User: The target is O-acetyl-ADP-ribose deacetylase.

Target sequence: MKIVQGDITRLDVDAIVNAANGQLAPGGGVCGAIHRAAGSDLAEACAKIGGCPTGEARITPGFDLKARYVIHAVGPVWHGGDSGEDEALAACYRNAIALANENGLRSIAFPAISTGIYGFPPERAATLAVEAAGKALAKHPKVERVIFCCFDDVSAKRHRNALAAYRKQP

Starting minibinder sequence: QRAFPSDAAQKAFLERVYAELRRRGLLTPSVRDDFQNWTRLWKDFTPASRYREFSRQFRRILEANQ

Predicted starting complex, target first:
Amino acid sequence: MKIVQGDITRLDVDAIVNAANGQLAPGGGVCGAIHRAAGSDLAEACAKIGGCPTGEARITPGFDLKARYVIHAVGPVWHGGDSGEDEALAACYRNAIALANENGLRSIAFPAISTGIYGFPPERAATLAVEAAGKALAKHPKVERVIFCCFDDVSAKRHRNALAAYRKQP
Amino acid sequence: QRAFPSDAAQKAFLERVYAELRRRGLLTPSVRDDFQNWTRLWKDFTPASRYREFSRQFRRILEANQ
């Protein structure tokens, strides 16, 4: 597992993950950036899928992106932590990596999921992301690289701290 | 708008793509897997959408290796 800081839409990886909404519609933030970079065929492909429940993921081609695929993962809205939000967020990483494995993909890059307007506490989310991705890597041998693509220094530090803690577990 | 007029036309197009990529030394296992995945992912889409996507991906492979 590796942390980078940068623009996920420019990464040369097999798949990038979109922090998607349940309608799989173009949105703001990283979702909007991915749709703009991929071109309008991405929204057309997403419309034919017709939506995706929280915790689940769907795969499309990457269209005009450098990445060959987009995996659309729908993270939870934070409601205080007693509504299954941890399990739903962990499921996003697990299901995205399983899809990458099923499609013969060797690398996948994640943005932060649910930590913007969806309100998931950022440090808790980074810990869950690293733990869920680490467990999924062990189960899915075709996937060789997981990258956490962080938009700023603060997010990158959170993921580095989470990764260091994960690696120290017995 | 261009479209595959039949499944046979789509198959013939992909055979020409594979032949050209093989001639250039670009038909790697990963590239072959991608076209197979895209065929499956697009199976329920229109012949025009399939033609557009396969053509786009072929052009991108050629442009990346100019």
């Amino acid at each position: 597992m590796k942390i980078v800081q940068g623009d996920i839409t420019r990464l040369d990886v097999d798949a990038i993950v979109n922090a998607a909404n349940g309608q799989l519609a173009p949105g703001g933030g990283v979702c909007g950036a991915i749709h703009r970079a991929a071109g309008s065929d991405l929204a057309e492909a997403c419309a034919k899928i017709g939506g995706c429940p929280t915790g689940e993921a769907r795969i499309t081609p990457g269209f005009d992106l450098k990445a060959r695929y987009v995996i659309h993962a729908v993270g939870p809205v934070w409601h205080g932590g007693d509504s299954g939000e941890d399990e739903a967020l962990a499921a996003c990483y697990r299901n995205a990596i399983a899809l990458a494995n099923e499609n013969g993909l060797r690398s996948i890059a994640f943005p932060a999921i649910s930590t913007g307007i969806y309100g998931f506490p950022p440090e808790r989310a980074a810990t869950l992301a690293v733990e869920a991705a680490g467990k999924a890597l062990a189960k899915h041998p075709k996937v060789e690289r997981v990258i956490f693509c962080c938009f700023d220094d603060v997010s990158a530090k959170r993921h580095r701290n989470a990764l260091a803690a994960y690696r120290k577990q017995p | 708008q261009r479209a595959f007029p039949s499944d046979a036309a789509q198959k013939a197009f992909l055979e020409r793509v594979y032949a050209e990529l093989r001639r250039r030394g670009l038909l790697t296992p990963s590239v072959r897997d991608d076209f197979q995945n895209w065929t499956r992912l697009w199976k329920d889409f229109t012949p025009a959408s399939r033609y557009r996507e396969f053509s786009r991906q072929f052009r991108r492979i050629l442009e990346a290796n100019q």

Model: All the structures and outcomes that follow are computed predictions, untested by experiment.

User: What does R52→Y do to the binder?

Model: It is predicted to be neutral, and the parent sequence stays as it is. R52, in helix 3, forms a salt bridge with target D41, while tyrosine finds no lasting partner. That bridge therefore seems dispensable.

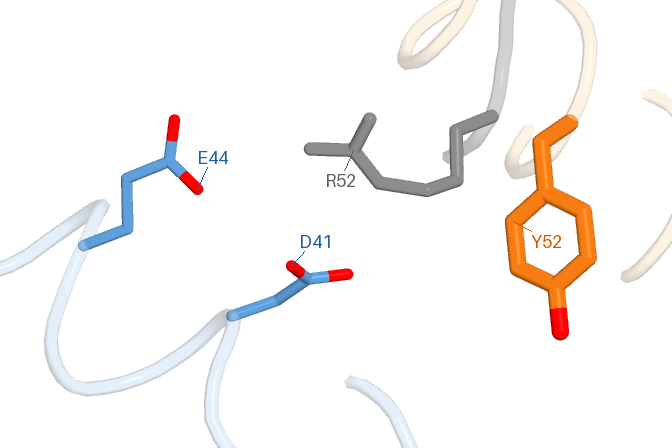
R52→Y near target D41 and E44, with the old side chain in gray, the new one in orange and target residues in blue. The close-ups each come from a single predicted structure, whose polar contacts are dashed; a bond that most other predictions lack is treated as absent in the text.

User: How does F45→R fare?

Model: It ranks lower than the parent sequence. F45, in a binder loop, rests against target A45 and K48. The mutant has no reliable modelled placement, but a positive charge plausibly suits a spot beside alanine and lysine less well than a nonpolar ring does.

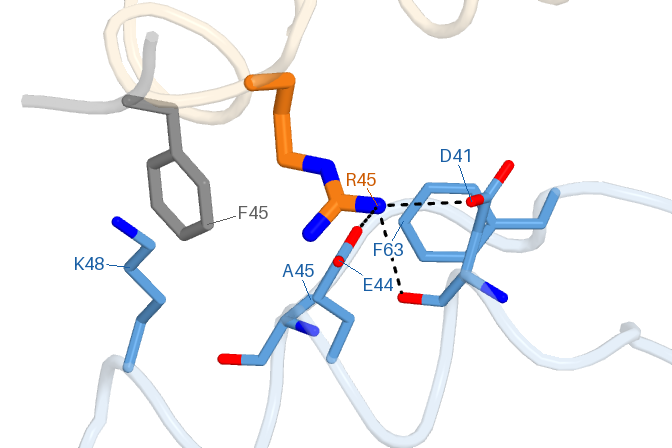
F45→R with target D41, E44, A45, K48 and F63.

User: What about F45→D + R60→V?

Model: The calculation strongly disfavors the pair. It removes both the ring lying on target A45 and K48 and the helix 3 arginine that hydrogen-bonds to the target backbone at F63, L65 and K66. Valine's side chain cannot make such bonds, but the mutant's position is uncertain and neither change can be blamed alone.

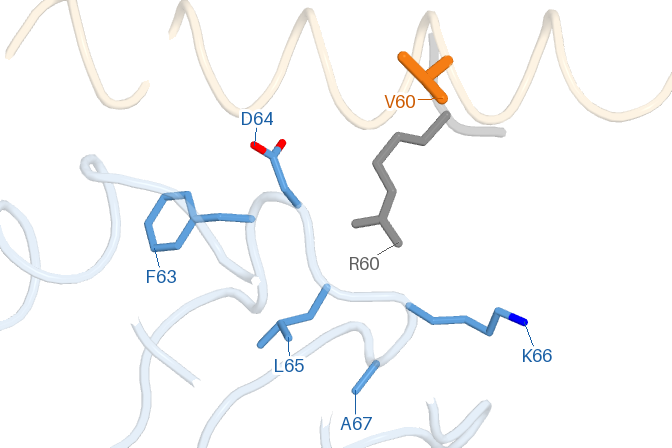
R60→V near target F63, L65 and K66, with the mutant laid onto the parent's pose.

User: And E53→D?

Model: This mutant is inferior by the score. E53, in helix 3, only grazes target P61 and F63, and the shorter aspartate yields no dependable complex. Such light contact does not explain the loss.

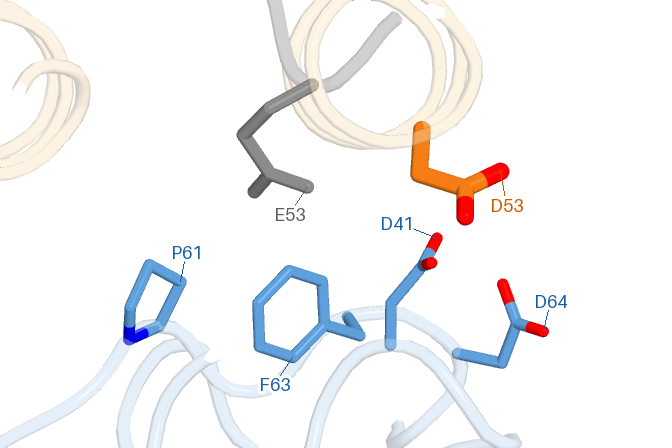
E53→D with target D41, P61, F63 and D64.

User: What happens with D33→L?

Model: It is predicted to be deleterious. D33, in helix 2, has only marginal contact with target Y69, and the mutant cannot be placed with confidence. Leucine may be a poor fit for a position that perhaps faces water.

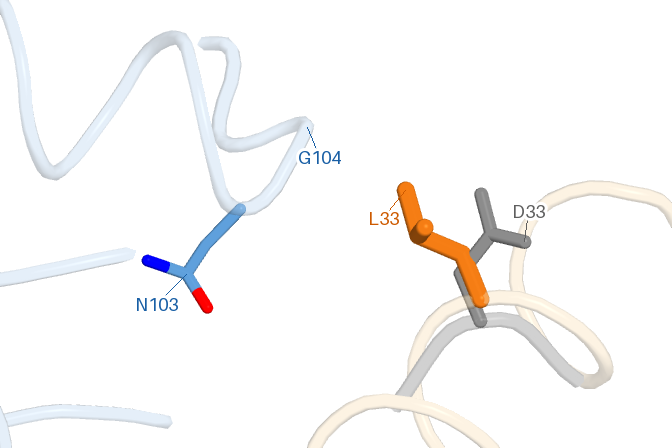
D33→L near target N103 and G104.

User: How does W42→M compare?

Model: It ranks far higher and becomes the parent sequence. Methionine at this helix 2 position lies against target P61 and F63, as tryptophan does. Nearby, binder L41 now reaches target T60, and binder D44 gains packing and a backbone hydrogen bond with target K48. A slimmer, flexible side chain may cover the same nonpolar patch while letting its neighbors settle closer.

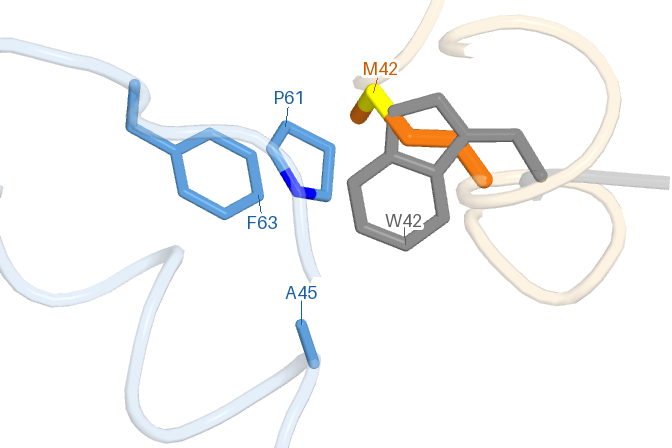
W42→M with target A45, P61 and F63.

User: What does D44→N + Q57→S do?

Model: It is far inferior by the score to the new parent sequence. In the loop, N44 only brushes target K48, where D44 packs and hydrogen-bonds. In helix 3, serine loses Q57's hydrogen bond to the backbone of target F63. Binder W38 also comes off target R68, and binder F45 off target D41. The lost charge, the shorter reach or both could be responsible.

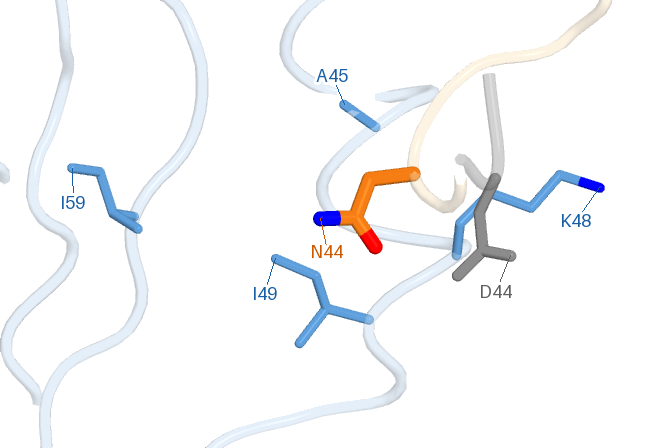
D44→N near target A45, K48, I49 and I59, with the old binder laid onto the new pose.

User: And S30→T + F45→K?

Model: This pair ranks lower. Serine and threonine at binder position 30 both just skim target R68. K45 keeps target A45 and K48 but gives up the ring's packing against target D41, E44 and F63. The backbone hydrogen bonds linking binder D44 to target K48 and binder R56 to target F63 also go. A new hydrogen bond from binder S49 to target E44 and a salt bridge from binder R56 to target D41 apparently do not compensate.

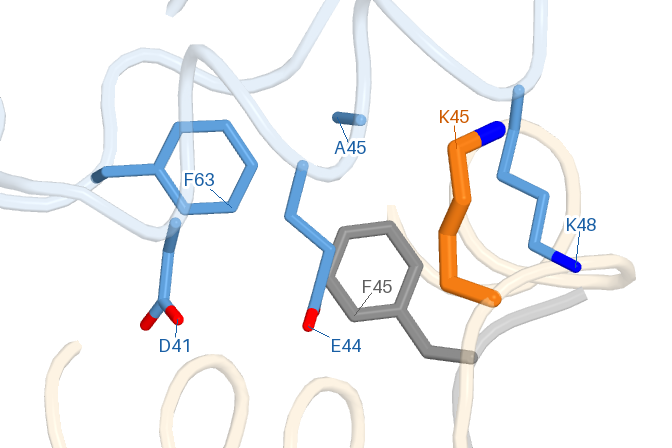
F45→K with target D41, E44, A45, K48 and F63.

User: What is the result for S30→Y + D44→E?

Model: It is predicted to be strongly deleterious. In the parent sequence, S30 hardly meets target R68, while D44 sits against target K48. Both replacements are larger, but no trustworthy arrangement emerges, and this pair alone cannot show which matters.

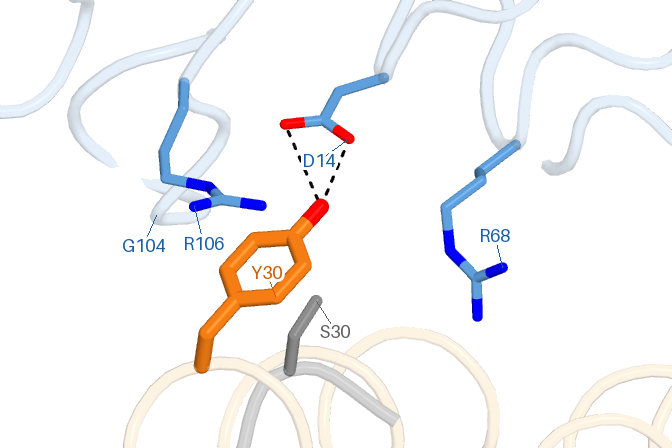
S30→Y near target D14, R68, G104 and R106.

User: What about D44→E by itself?

Model: It ranks far lower, so this change could account for the previous loss without the tyrosine. Glutamate keeps the negative charge near target K48, yet the complex is no longer reliably modelled. The loop may depend on aspartate's shorter shape.

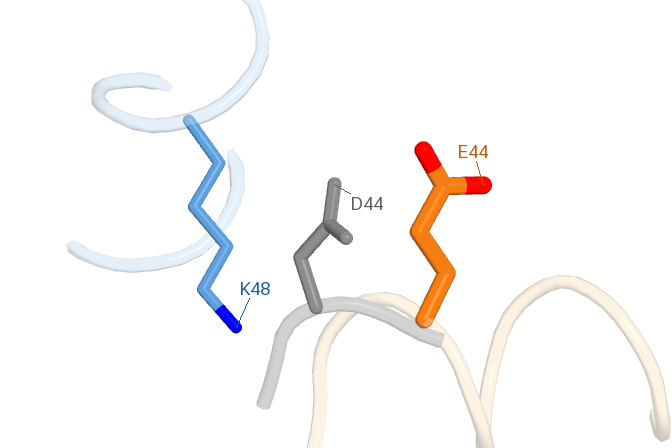
D44→E beside target K48.

User: How does L41→P fare?

Model: The calculation heavily disfavors it. L41 extends from helix 2 onto a largely nonpolar surface formed by target I59, T60, P61 and Y69. The mutant has no convincing placement. Proline lacks both leucine's reach and the backbone NH that a helix uses, so it probably harms packing and helix together.

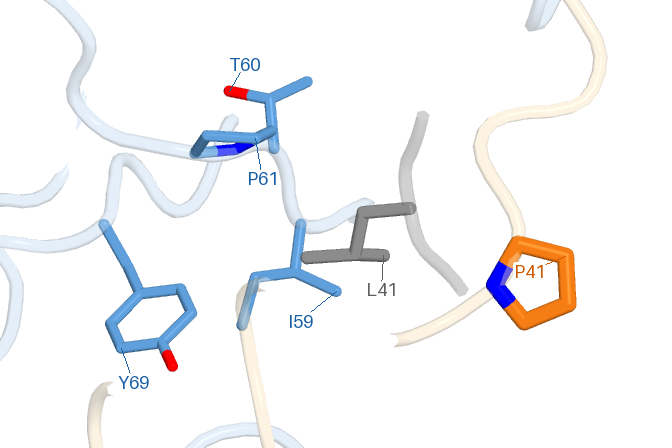
L41→P near target I59, T60, P61 and Y69, with the mutant laid onto the parent's pose.

User: And L41→Y?

Model: It is inferior by the score, though less severely than proline. Tyrosine still meets target I59, P61 and Y69 and adds a hydrogen bond to target N103, but loses target T60. The flat ring seems to match this surface less well than leucine, even with the added bond.

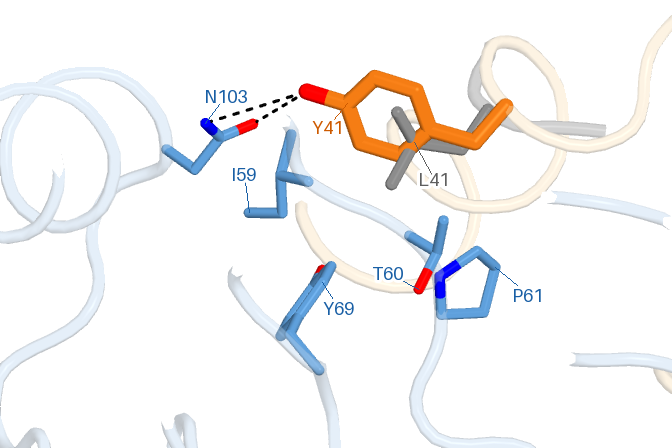
L41→Y with target I59, T60, P61, Y69 and N103.

User: What does L41→V give?

Model: It ranks far below the parent sequence. There is no dependable model of its contacts, but valine is probably too short to span target I59, T60, P61 and Y69 as leucine does. Branching next to the backbone also makes it less suited to a helix.

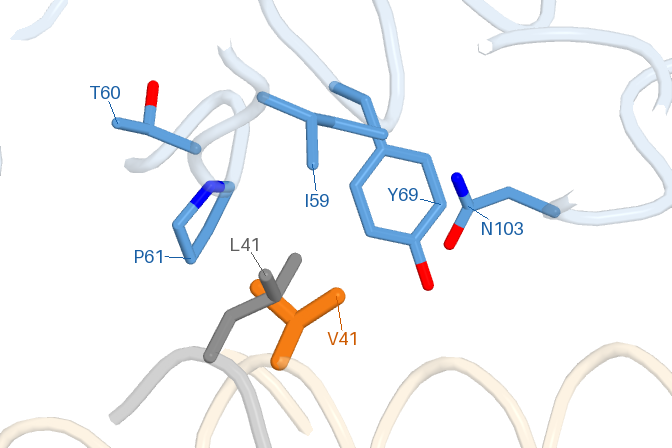
L41→V with target I59, T60, P61, Y69 and N103.

User: What happens with D34→G?

Model: It is predicted to be highly deleterious. D34, in helix 2, nestles against target R68 and Y69, forming a salt bridge with the first and a hydrogen bond with the second. Glycine retains only a trace of contact with Y69. Binder D44, F45 and R56 lose contacts too, suggesting that the aspartate helps position the wider interface, although glycine may also loosen the helix.

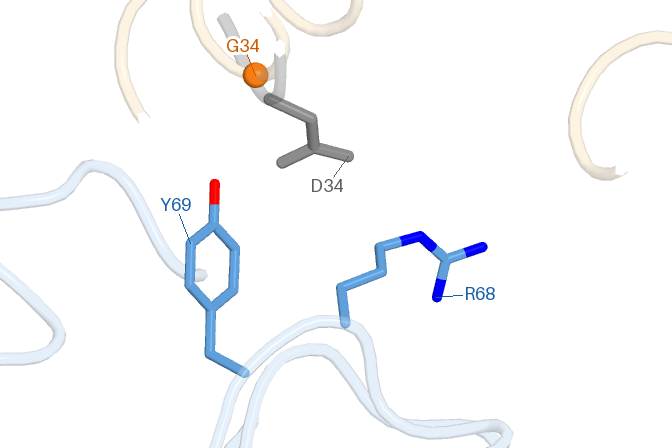
D34→G beside target R68 and Y69.

User: How does F45→K do alone?

Model: It is far inferior by the score. Lysine again keeps only target A45 and K48 from the ring's broader footprint. Binder D44 loses its hold on target K48, and binder R56 trades its bond to the backbone of target F63 for a salt bridge with target D41. As with arginine, a positive charge near target K48 looks unsuitable. The drop is milder with S30→T present, for reasons the contacts leave unclear.

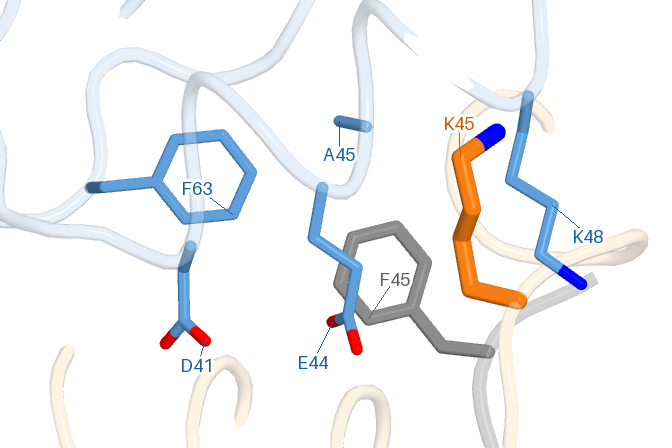
F45→K among target D41, E44, A45, K48 and F63.

User: What about S30→E + D34→E?

Model: The pair is strongly disfavored by the calculation. E30 just grazes target R106, and E34 preserves aspartate's packing, salt bridge and hydrogen bond at target R68 and Y69. However, binder W38 no longer lies against target R68, nor binder L41 against target T60. The longer acid may keep its partners by shifting helix 2, but its effect cannot be separated from that of S30→E.

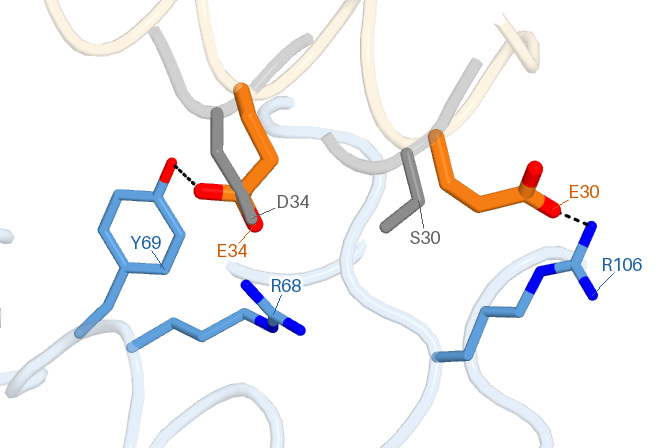
S30→E + D34→E with target R68, Y69 and R106.

User: And F45→L + S49→V?

Model: This mutant is superior by the score and is carried forward as the parent sequence. Leucine stays against target A45 and K48. At position 49 in helix 3, where serine has no stable partner, valine meets target D41, which the ring previously covered. Binder E53 gains packing with target P61, while binder M42 leaves target F63 and binder D44 loses its contacts with target K48. The two nonpolar side chains may share the ring's job, though neither can be credited alone.

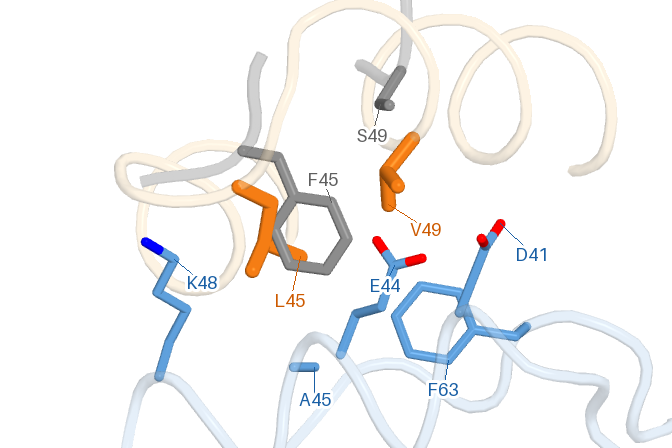
F45→L + S49→V with target D41, E44, A45, K48 and F63.

User: What does L41→V do in this background?

Model: It ranks lower and is not kept. Leucine spans target I59, T60, P61 and Y69, whereas valine reaches only P61. This supports the idea that the position needs length as well as nonpolar character.

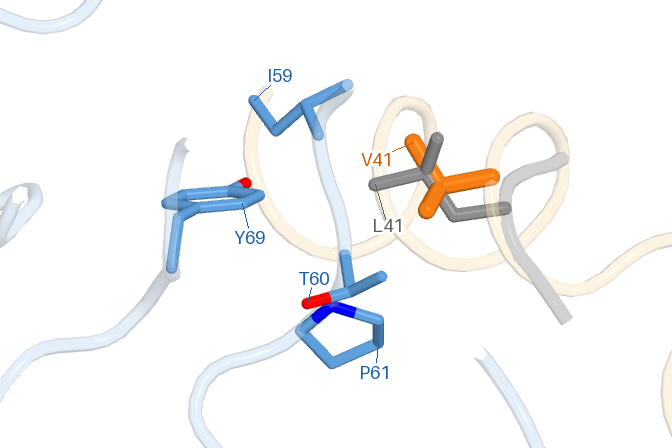
L41→V beside target I59, T60, P61 and Y69.

User: How does M42→Y compare?

Model: It is predicted to be strongly deleterious. Both side chains rest on target P61, but the surroundings rearrange. Binder W38 loses its packing with target P61 and its hydrogen bond to the backbone of target R68, and binder E53 comes close to the like-charged target D41. Binder L45 exchanges target K48 for F63, while binder D44 returns to target K48. As with tryptophan, a rigid aromatic ring here may keep neighboring residues from seating well.

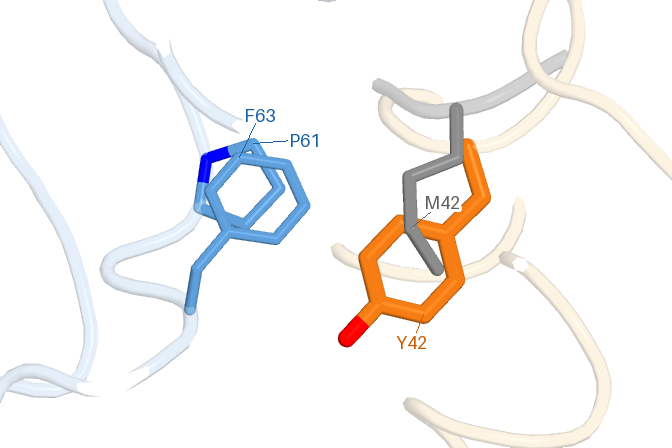
M42→Y beside target P61 and F63.

User: Which sequence is best overall?

Model: The one carrying W42→M + F45→L + S49→V. It ranks far higher than the start, and its interface is predicted with confidence.

Its sequence: QRAFPSDAAQKAFLERVYAELRRRGLLTPSVRDDFQNWTRLMKDLTPAVRYREFSRQFRRILEANQ

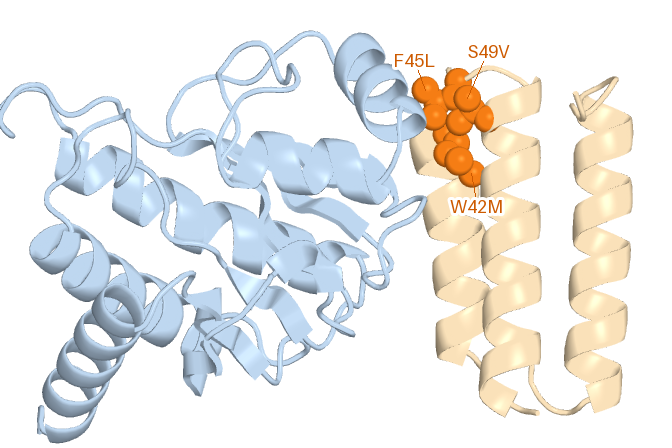
The whole final complex, with the target in pale blue, the binder in pale orange and the side chains that differ from the start as orange spheres.

User: What does this target want from a binder?

Model: The predictions favor a nonpolar core on helix 2, with binder W38, L41 and M42 gathered around target P61, and W38 and L41 also covering target Y69. Leucine is preferred at 41 over valine, tyrosine or proline, and flexible methionine at 42 over tryptophan or tyrosine. Beside this core, they favor aspartate at 34, facing target R68 and Y69, and the nonpolar combination of L45 and V49 against target A45, K48 and D41.

Polar contacts complete the modelled interface. Binder N37 and R40 hydrogen-bond to target N103, binder R56 pairs with target D64, and binder R60 bonds to the target backbone from F63 to L65, though none of these is varied alone. The bridge from binder R52 to target D41 appears optional, at least in the starting design.

The calculation disfavors positive charge at binder position 45, glycine at 34 and leucine at 33. It also argues against treating the acids as interchangeable: aspartate is preferred at 44 and glutamate at 53, even though their direct contacts do not show why.